A nanobody against ferrous iron transport protein A

The surface this nanobody covered on ferrous iron transport protein A, from Bacillota, had two parts. One was a run of strands bearing isoleucines, asparagines and an alanine. Beside it, helices presented a phenylalanine, a leucine and a methionine, with acidic side chains nearby.

Target sequence: MPLTMVNVGEVNKIRKIGGNEETRRFLENLGFVAGSEVTVLSTIGGNVIVNIKDSRIAINQDMARHIMV

Starting nanobody: QVQLVESGGGVVQTGDSLMLSCTVSGHISSVLVMGWFRQTPRKQREFVAAISNVYNETIYGNSVKGRFTVSRDNAKNMVYLRMNSLKPEDTAVYFCAVSLFYRGPQRRPDEYNYWGQGTQVTVSS

Predicted starting complex, target first:
């Protein structure tokens, strides 16, 4: 399911990254790759704040929905 | 797809003020950070200022802190750089840039996804 639908604080494992090649490359360069753990820490103003590879990163919901867990 | 167009550059004298504008268009809901960089012919791009959409945080390069102010107008999809007390050392091409992510203070050019074409600012003695 998309990362935008998981519970805050829940540890999830990334299954795949959707979207076009530009979107996949963008997300993979930030550390969103299959097999990695991701946790949604909070949401604010249409942005999703996550922990990925021990980094806190915010991205917009349109990008986050391409992260499938 | 985000497009950036800078305006407001020109020739001014030492001590003058100038305001640069950047119009942000396209898929603007994805933009989390808006920044300004500058470049002289023999140097790499220098970080000037940035403002985030996440925490409304502003950051400045050391050489401009106290003299420059970055701000935005969300209704007009614009970001501004007000430059006060200009010095000849501020002479450069100024670039607007945006990032589609936020990871705290983002001072490096490789952290920005889309760039404008630049506007020349020249500060005479």

The structures and binding effects described here were all model predictions, and experiments might tell a different story. Residues are numbered sequentially along each chain, not by an antibody scheme.

At the start, the binder's CDR1 met the target through a backbone hydrogen bond from S29 to N60, and through L32, which rested against N47, A58, I59 and N60. In CDR3, L100, F101 and N113 gathered around the target's helical F26, with F101 also reaching L30. Binder Y102 made a backbone-to-backbone hydrogen bond with target A58, R103 lay against I57, and Y114 hydrogen-bonded to E22. Each round mutated the binder and compared the result with the parent, the best design up to that point.

Round 1. S30H, in CDR1, was predicted to be beneficial. The serine had only grazed the target's N60 and M63, whereas the histidine settled against N60 and D62. Its larger, polar ring probably suited this polar spot by covering surface that serine was too short to reach. The variant became the parent.

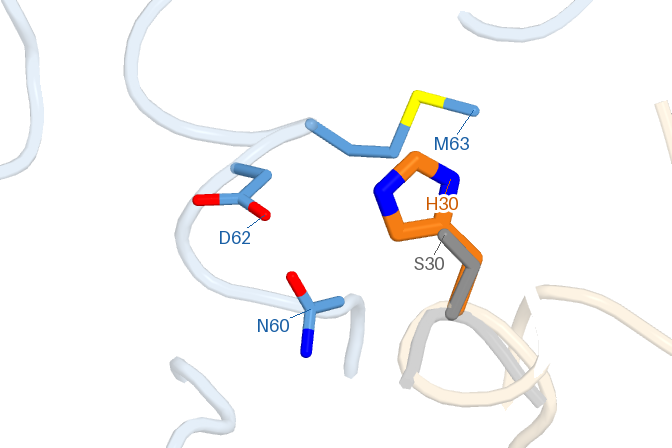
S30H with target N60, D62 and M63; in the close-ups, old side chains are gray, new ones orange and target residues blue. The close-ups each come from a single predicted structure, whose polar contacts are dashed; some don't hold up in repeat predictions, and the text doesn't count them.

Round 2. F101Y and Y102L, neighbors in CDR3, together gave a predicted gain. Y101 kept the phenylalanine's contacts with target F26 and L30, and L102 kept the backbone hydrogen bond to A58. An aromatic ring thus stayed on the hydrophobic helix face, but the unchanged contacts did not explain the gain or show which mutation supplied it. Both were carried forward, joining H30 in the parent.

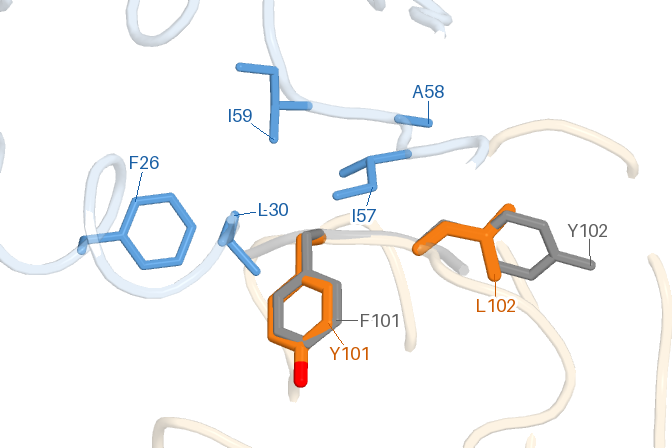
F101Y and Y102L with target F26, L30, I57, A58 and I59.

Round 3. R103V, in CDR3, brought a large predicted loss. Valine still lay against the target's I57, as arginine had, and binder Y101 picked up a contact with I57 too, so no missing partner accounted for the result. Arginine's length or charge may have mattered in a way that a short, branched side chain could not reproduce. The parent kept R103.

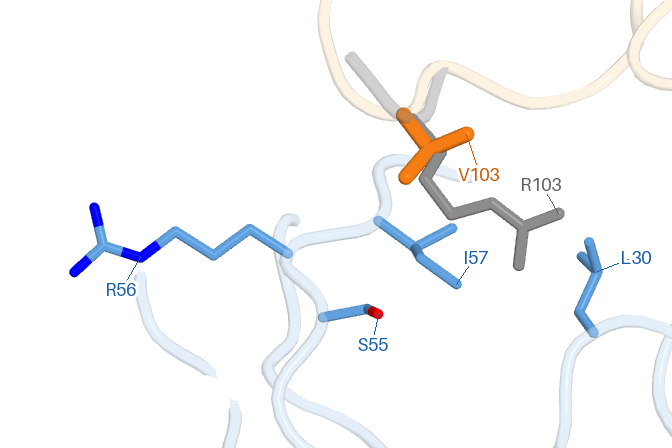
R103V with target L30, S55, R56 and I57.

Round 4. N53L, in CDR2, was predicted to be neutral. The asparagine had just brushed target N47, and the leucine found no lasting partner. A hydrophobic side chain presumably had little to offer where it could not be buried against the target, and the mutation was not kept.

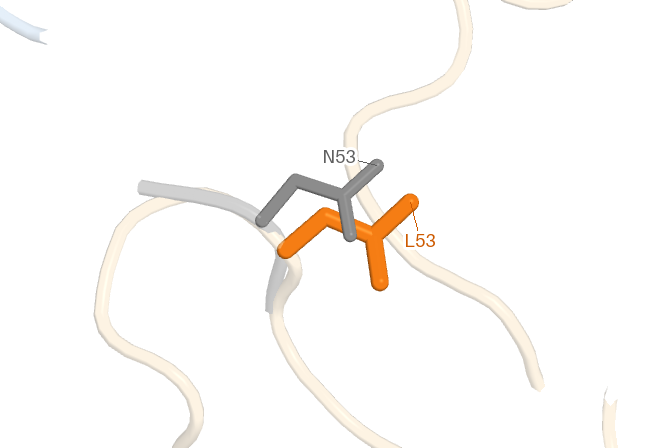
N53L, with no target residue close enough to be drawn.

Round 5. Pairing L32F in CDR1 with R103K in CDR3 was predicted to be strongly deleterious. In the parent, L32 sat against target N47, A58, I59 and N60, and R103 against I57, but the variant could not be placed on the target with confidence. Phenylalanine may have crowded the leucine's site, or lysine may have been a poor substitute despite its matching charge. The two effects could not be separated, and both mutations were dropped.

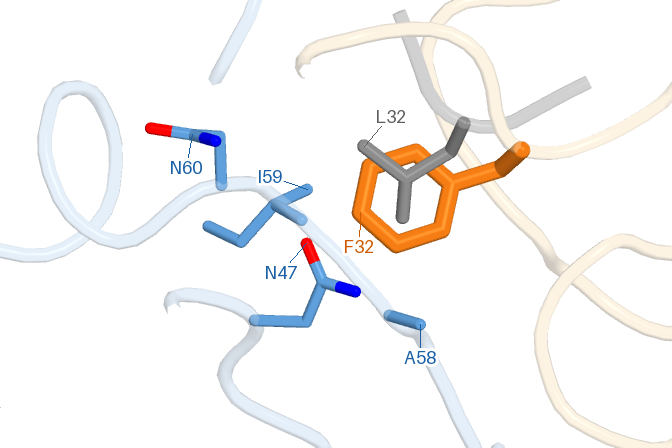
L32F with target N47, A58, I59 and N60.

Round 6. With Y101R, the predicted loss was large. The tyrosine had covered target F26 and L30, while the arginine variant had no reliable binding mode. Replacing a flat ring with a flexible, charged side chain was probably a poor match for those two hydrophobic residues, and Y101 stayed.

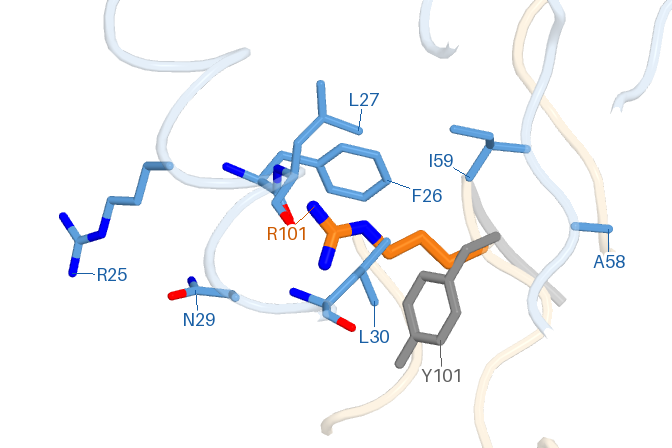
Y101R laid onto the parent's pose, with target R25, F26, L27, N29, L30, A58 and I59.

Round 7. Y101P was predicted to be highly deleterious, and the parent stood. No trustworthy arrangement of the complex emerged. Proline lacked the reach of the ring that had lain on target F26 and L30. It also restricts the backbone, which could have disturbed the hydrogen bond from neighboring binder L102 to target A58.

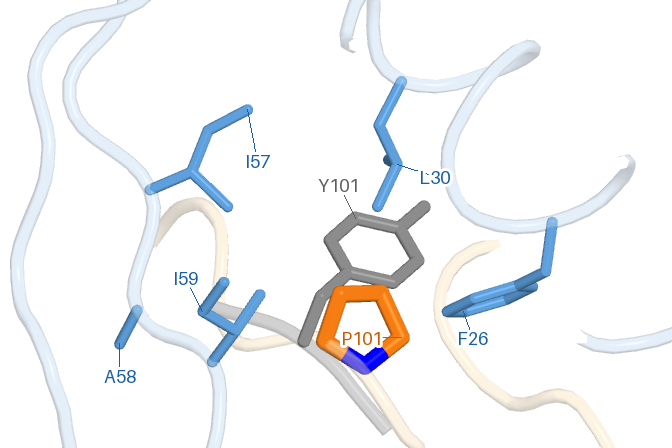
Y101P with target F26, L30, I57, A58 and I59.

Round 8. L32N and L100F together produced a large predicted loss. The parent's leucines served different parts of the target, L32 the strands around A58 and I59, and L100 the helical F26. With both replaced, the binder's placement became uncertain. A polar amide at 32 or a bulkier ring at 100 could each have spoiled the fit, and neither was retained.

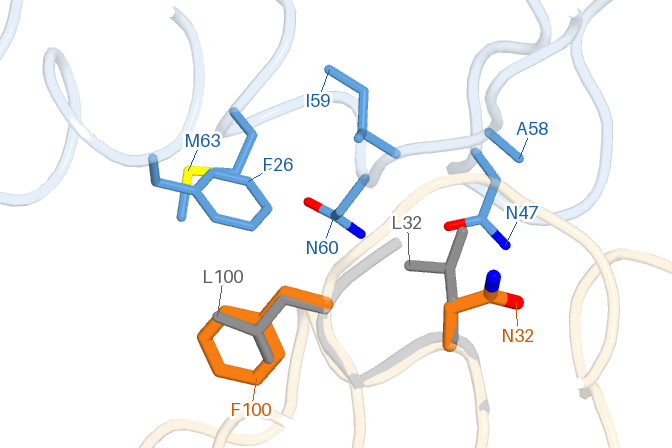
L32N and L100F laid onto the parent's pose, with target F26, N47, A58, I59, N60 and M63.

Round 9. Y101M with R103N was predicted to be severely deleterious. The parent's contacts from Y101 to target F26 and L30, and from R103 to I57, gave way to a complex too uncertain to interpret. Methionine kept hydrophobic character without the ring, and asparagine gave up both length and charge. Since both positions had already proved sensitive alone, either could have been responsible, and the pair was discarded.

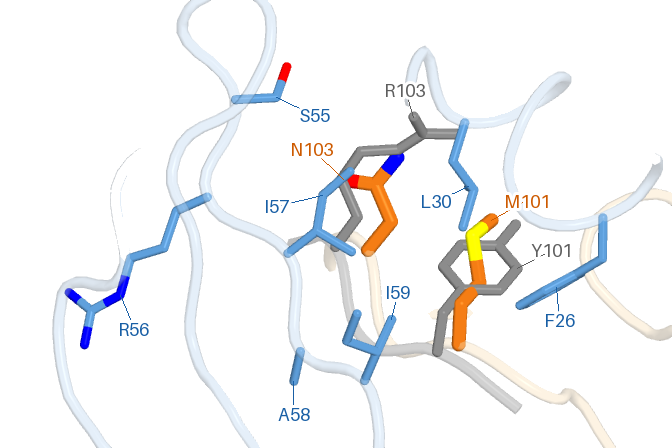
Y101M and R103N with target F26, L30, S55, R56, I57, A58 and I59.

Round 10. Y55F, in CDR2, came out neutral in the prediction. Without the hydroxyl, the ring went from skimming the target's I49 to resting against it. Phenylalanine and isoleucine are natural hydrophobic partners, but this contact apparently added too little to matter, and the parent kept its tyrosine.

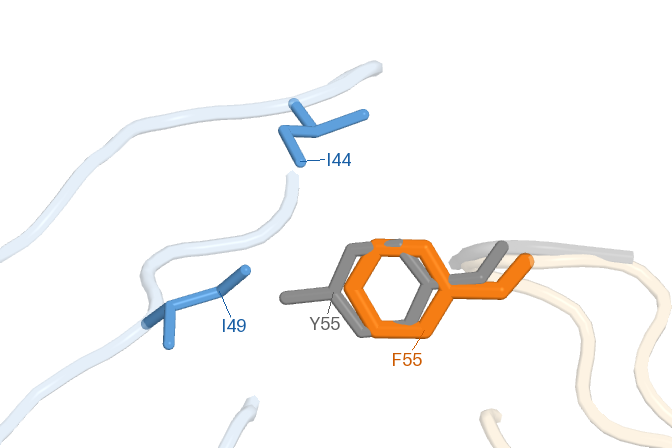
Y55F with target I44 and I49.

Round 11. Y101W led to a large predicted loss and was set aside. Tryptophan lay against target F26 and L30 just as tyrosine had, so the contacts alone offered no explanation. Taken with the arginine and proline results, this suggested that the site needed a particular size and shape, with a single six-membered ring fitting better than a fused pair.

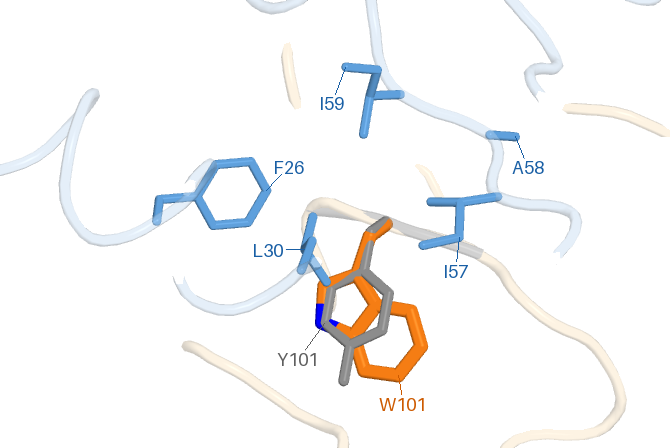
Y101W with target F26, L30, I57, A58 and I59.

Round 12. The combination of S29K and R103M was predicted to be deleterious. K29 preserved the backbone hydrogen bond to target N60 and added a salt bridge to D62, while M103 stayed against I57. The new charge pair was not enough to make the variant competitive. Losing arginine was a plausible cause, given round 3, but the lysine was never tested alone. Neither mutation was adopted.

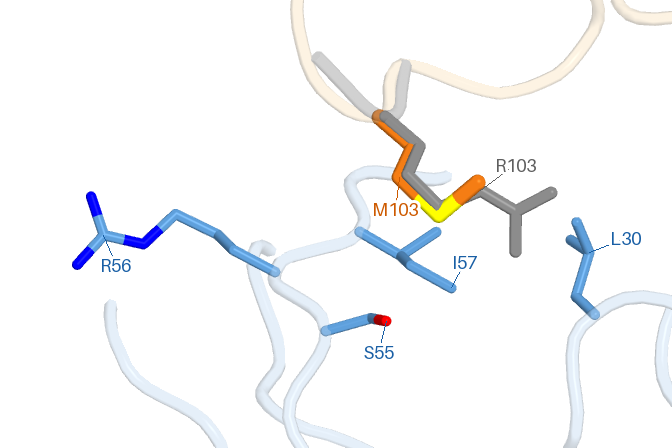
R103M with target L30, S55, R56 and I57.

Round 13. L102V made no appreciable predicted difference. Valine kept the backbone hydrogen bond to target A58 and also packed against that residue. Elsewhere, binder V54 gained a contact with A58, and H30, which in the parent now leaned only on N60, regained D62. The extra contacts brought no advantage, suggesting that the main job of position 102 was done by its backbone. L102 remained.

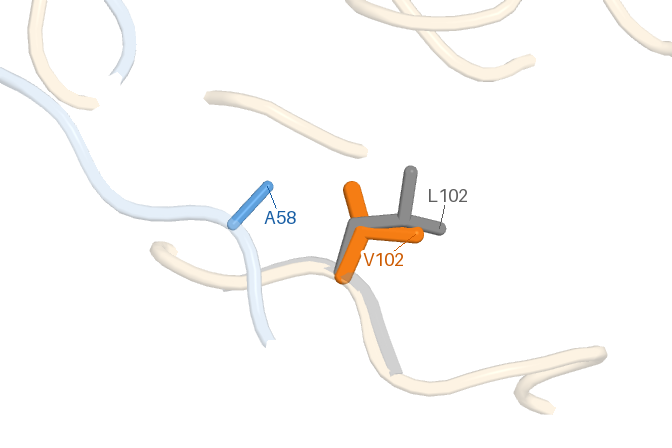
L102V with target A58.

Round 14. V54I in CDR2 and Y114F in CDR3 were jointly predicted to be neutral. The longer isoleucine added target I44 to the valine's contact with N47, and binder H30 again reached D62. Y114 had only a marginal contact with target E22 in the parent, and without the hydroxyl that faded too. Both changes may have been minor, or they may have offset each other. The parent was unchanged.

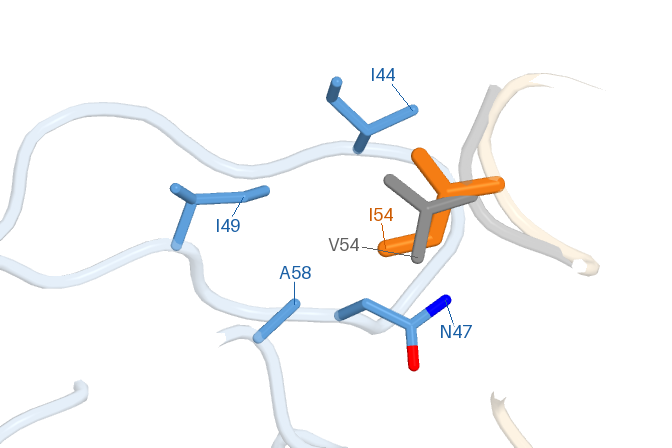
V54I with target I44, N47, I49 and A58.

Round 15. L32H, on its own, caused a large predicted loss. Where leucine had nestled among target N47, A58, I59 and N60, histidine left the binder without a dependable pose. Although two of those partners were asparagines, the site seemed to prefer leucine's nonpolar, branched shape to a flat, polar ring. The parent kept L32.

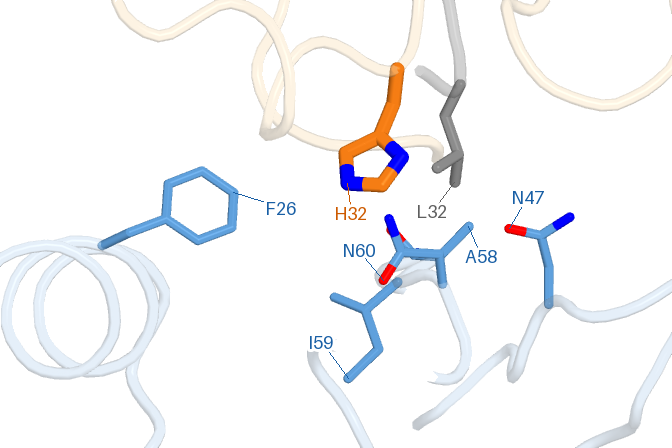
L32H with target F26, N47, A58, I59 and N60.

Round 16. H30S together with L102F was predicted to be deleterious. Restoring the serine reduced the histidine's packing against target N60 to glancing contact with N60 and M63. F102 maintained the backbone hydrogen bond to A58, and binder Y101 gained a contact with I57. The reversal of round 1 could have accounted for the loss, although a cost from phenylalanine could not be excluded. Both were dropped.

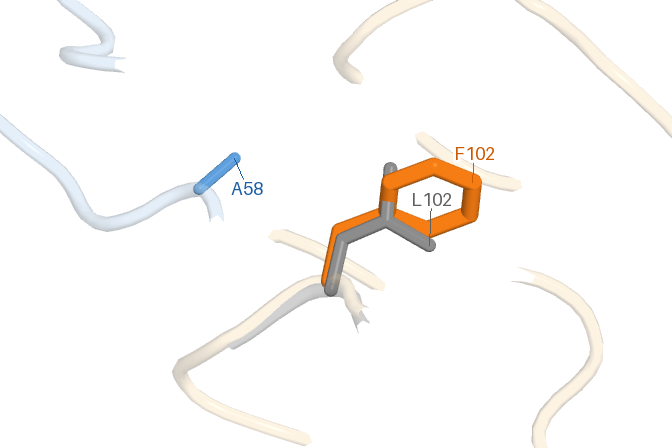
L102F with target A58.

Round 17. For L32V with L100N, the predicted loss was large. The shorter valine held on to target I59 but lost N47, A58 and N60, so hydrophobicity alone did not preserve the leucine's contacts. N100 still touched F26, but offered a polar amide to a nonpolar ring. Either change could have weakened the modelled interface, and both leucines stayed.

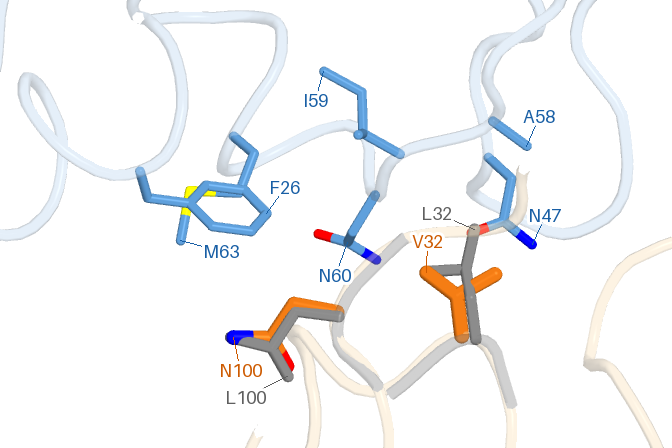
L32V and L100N with target F26, N47, A58, I59, N60 and M63.

Round 18. H30S and Y55F gave a predicted loss and were not carried forward. F55 rested on target I49, as in round 10, while S30 again only skirted N60 and M63. Because Y55F had been neutral alone, the loss pointed to the removal of histidine and its packing against N60.

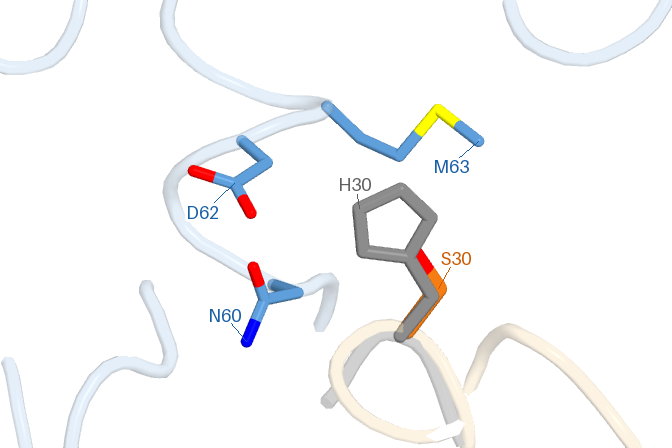
H30S with target N60, D62 and M63.

Round 19. L100Y was predicted to be deleterious, leaving the parent in place. Tyrosine contacted target F26, as leucine had, so the contacts did not reveal the cause. An aromatic partner for F26 might look attractive, but leucine's compact, nonpolar shape may simply have fitted better beside binder Y101.

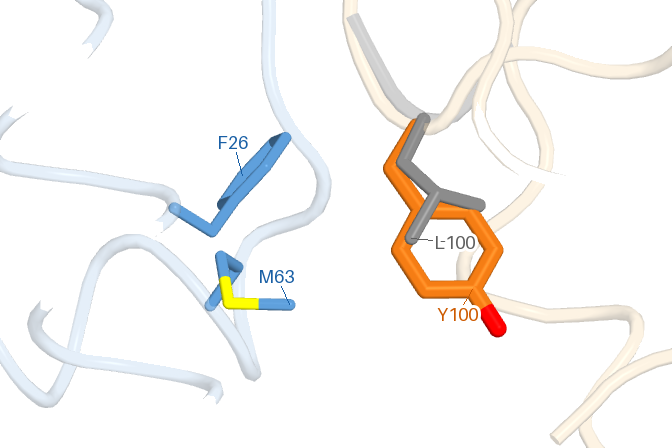
L100Y with target F26 and M63.

The best design overall was the one from round 2, carrying S30H, F101Y and Y102L. It showed a large predicted gain over the starting nanobody, and its interface was modelled with confidence.

Final nanobody: QVQLVESGGGVVQTGDSLMLSCTVSGHISHVLVMGWFRQTPRKQREFVAAISNVYNETIYGNSVKGRFTVSRDNAKNMVYLRMNSLKPEDTAVYFCAVSLYLRGPQRRPDEYNYWGQGTQVTVSS

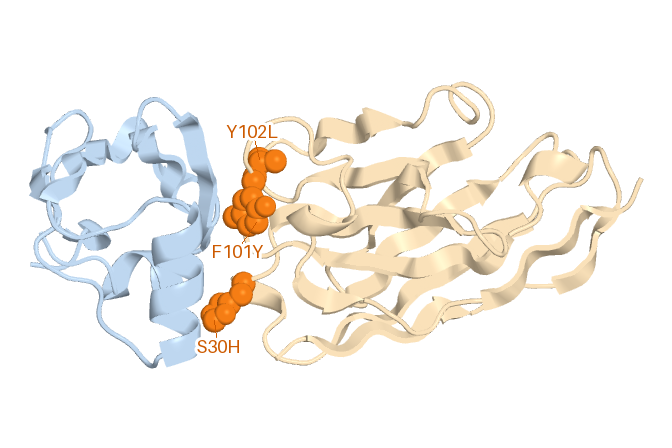
The whole final complex, with the target in pale blue, the binder in pale orange and the side chains that differ from the start as orange spheres.

The predictions favored a binder that held the target's helical F26 and L30 and its I57 to N60 strand together. On the helix, that meant leucine at binder position 100 and a single aromatic ring at 101, with tyrosine in the best design. On the strand, it meant leucine at 32 against N47, A58, I59 and N60, histidine rather than serine at 30 against N60, and arginine at 103 along I57. Backbone hydrogen bonds from binder 29 to N60 and from 102 to A58 completed the core, and 102 accepted leucine or valine about equally. The CDR2 mutations made little difference, even when they added hydrophobic contacts.

The clearest things to avoid, according to the predictions, were histidine at 32, tyrosine at 100, arginine, proline or tryptophan at 101, and valine at 103. Every other replacement at those four positions of the best design also accompanied a predicted loss, though only in pairs of mutations. For this target, the models favored side chains of the right size and shape at those core positions over extra contacts around them.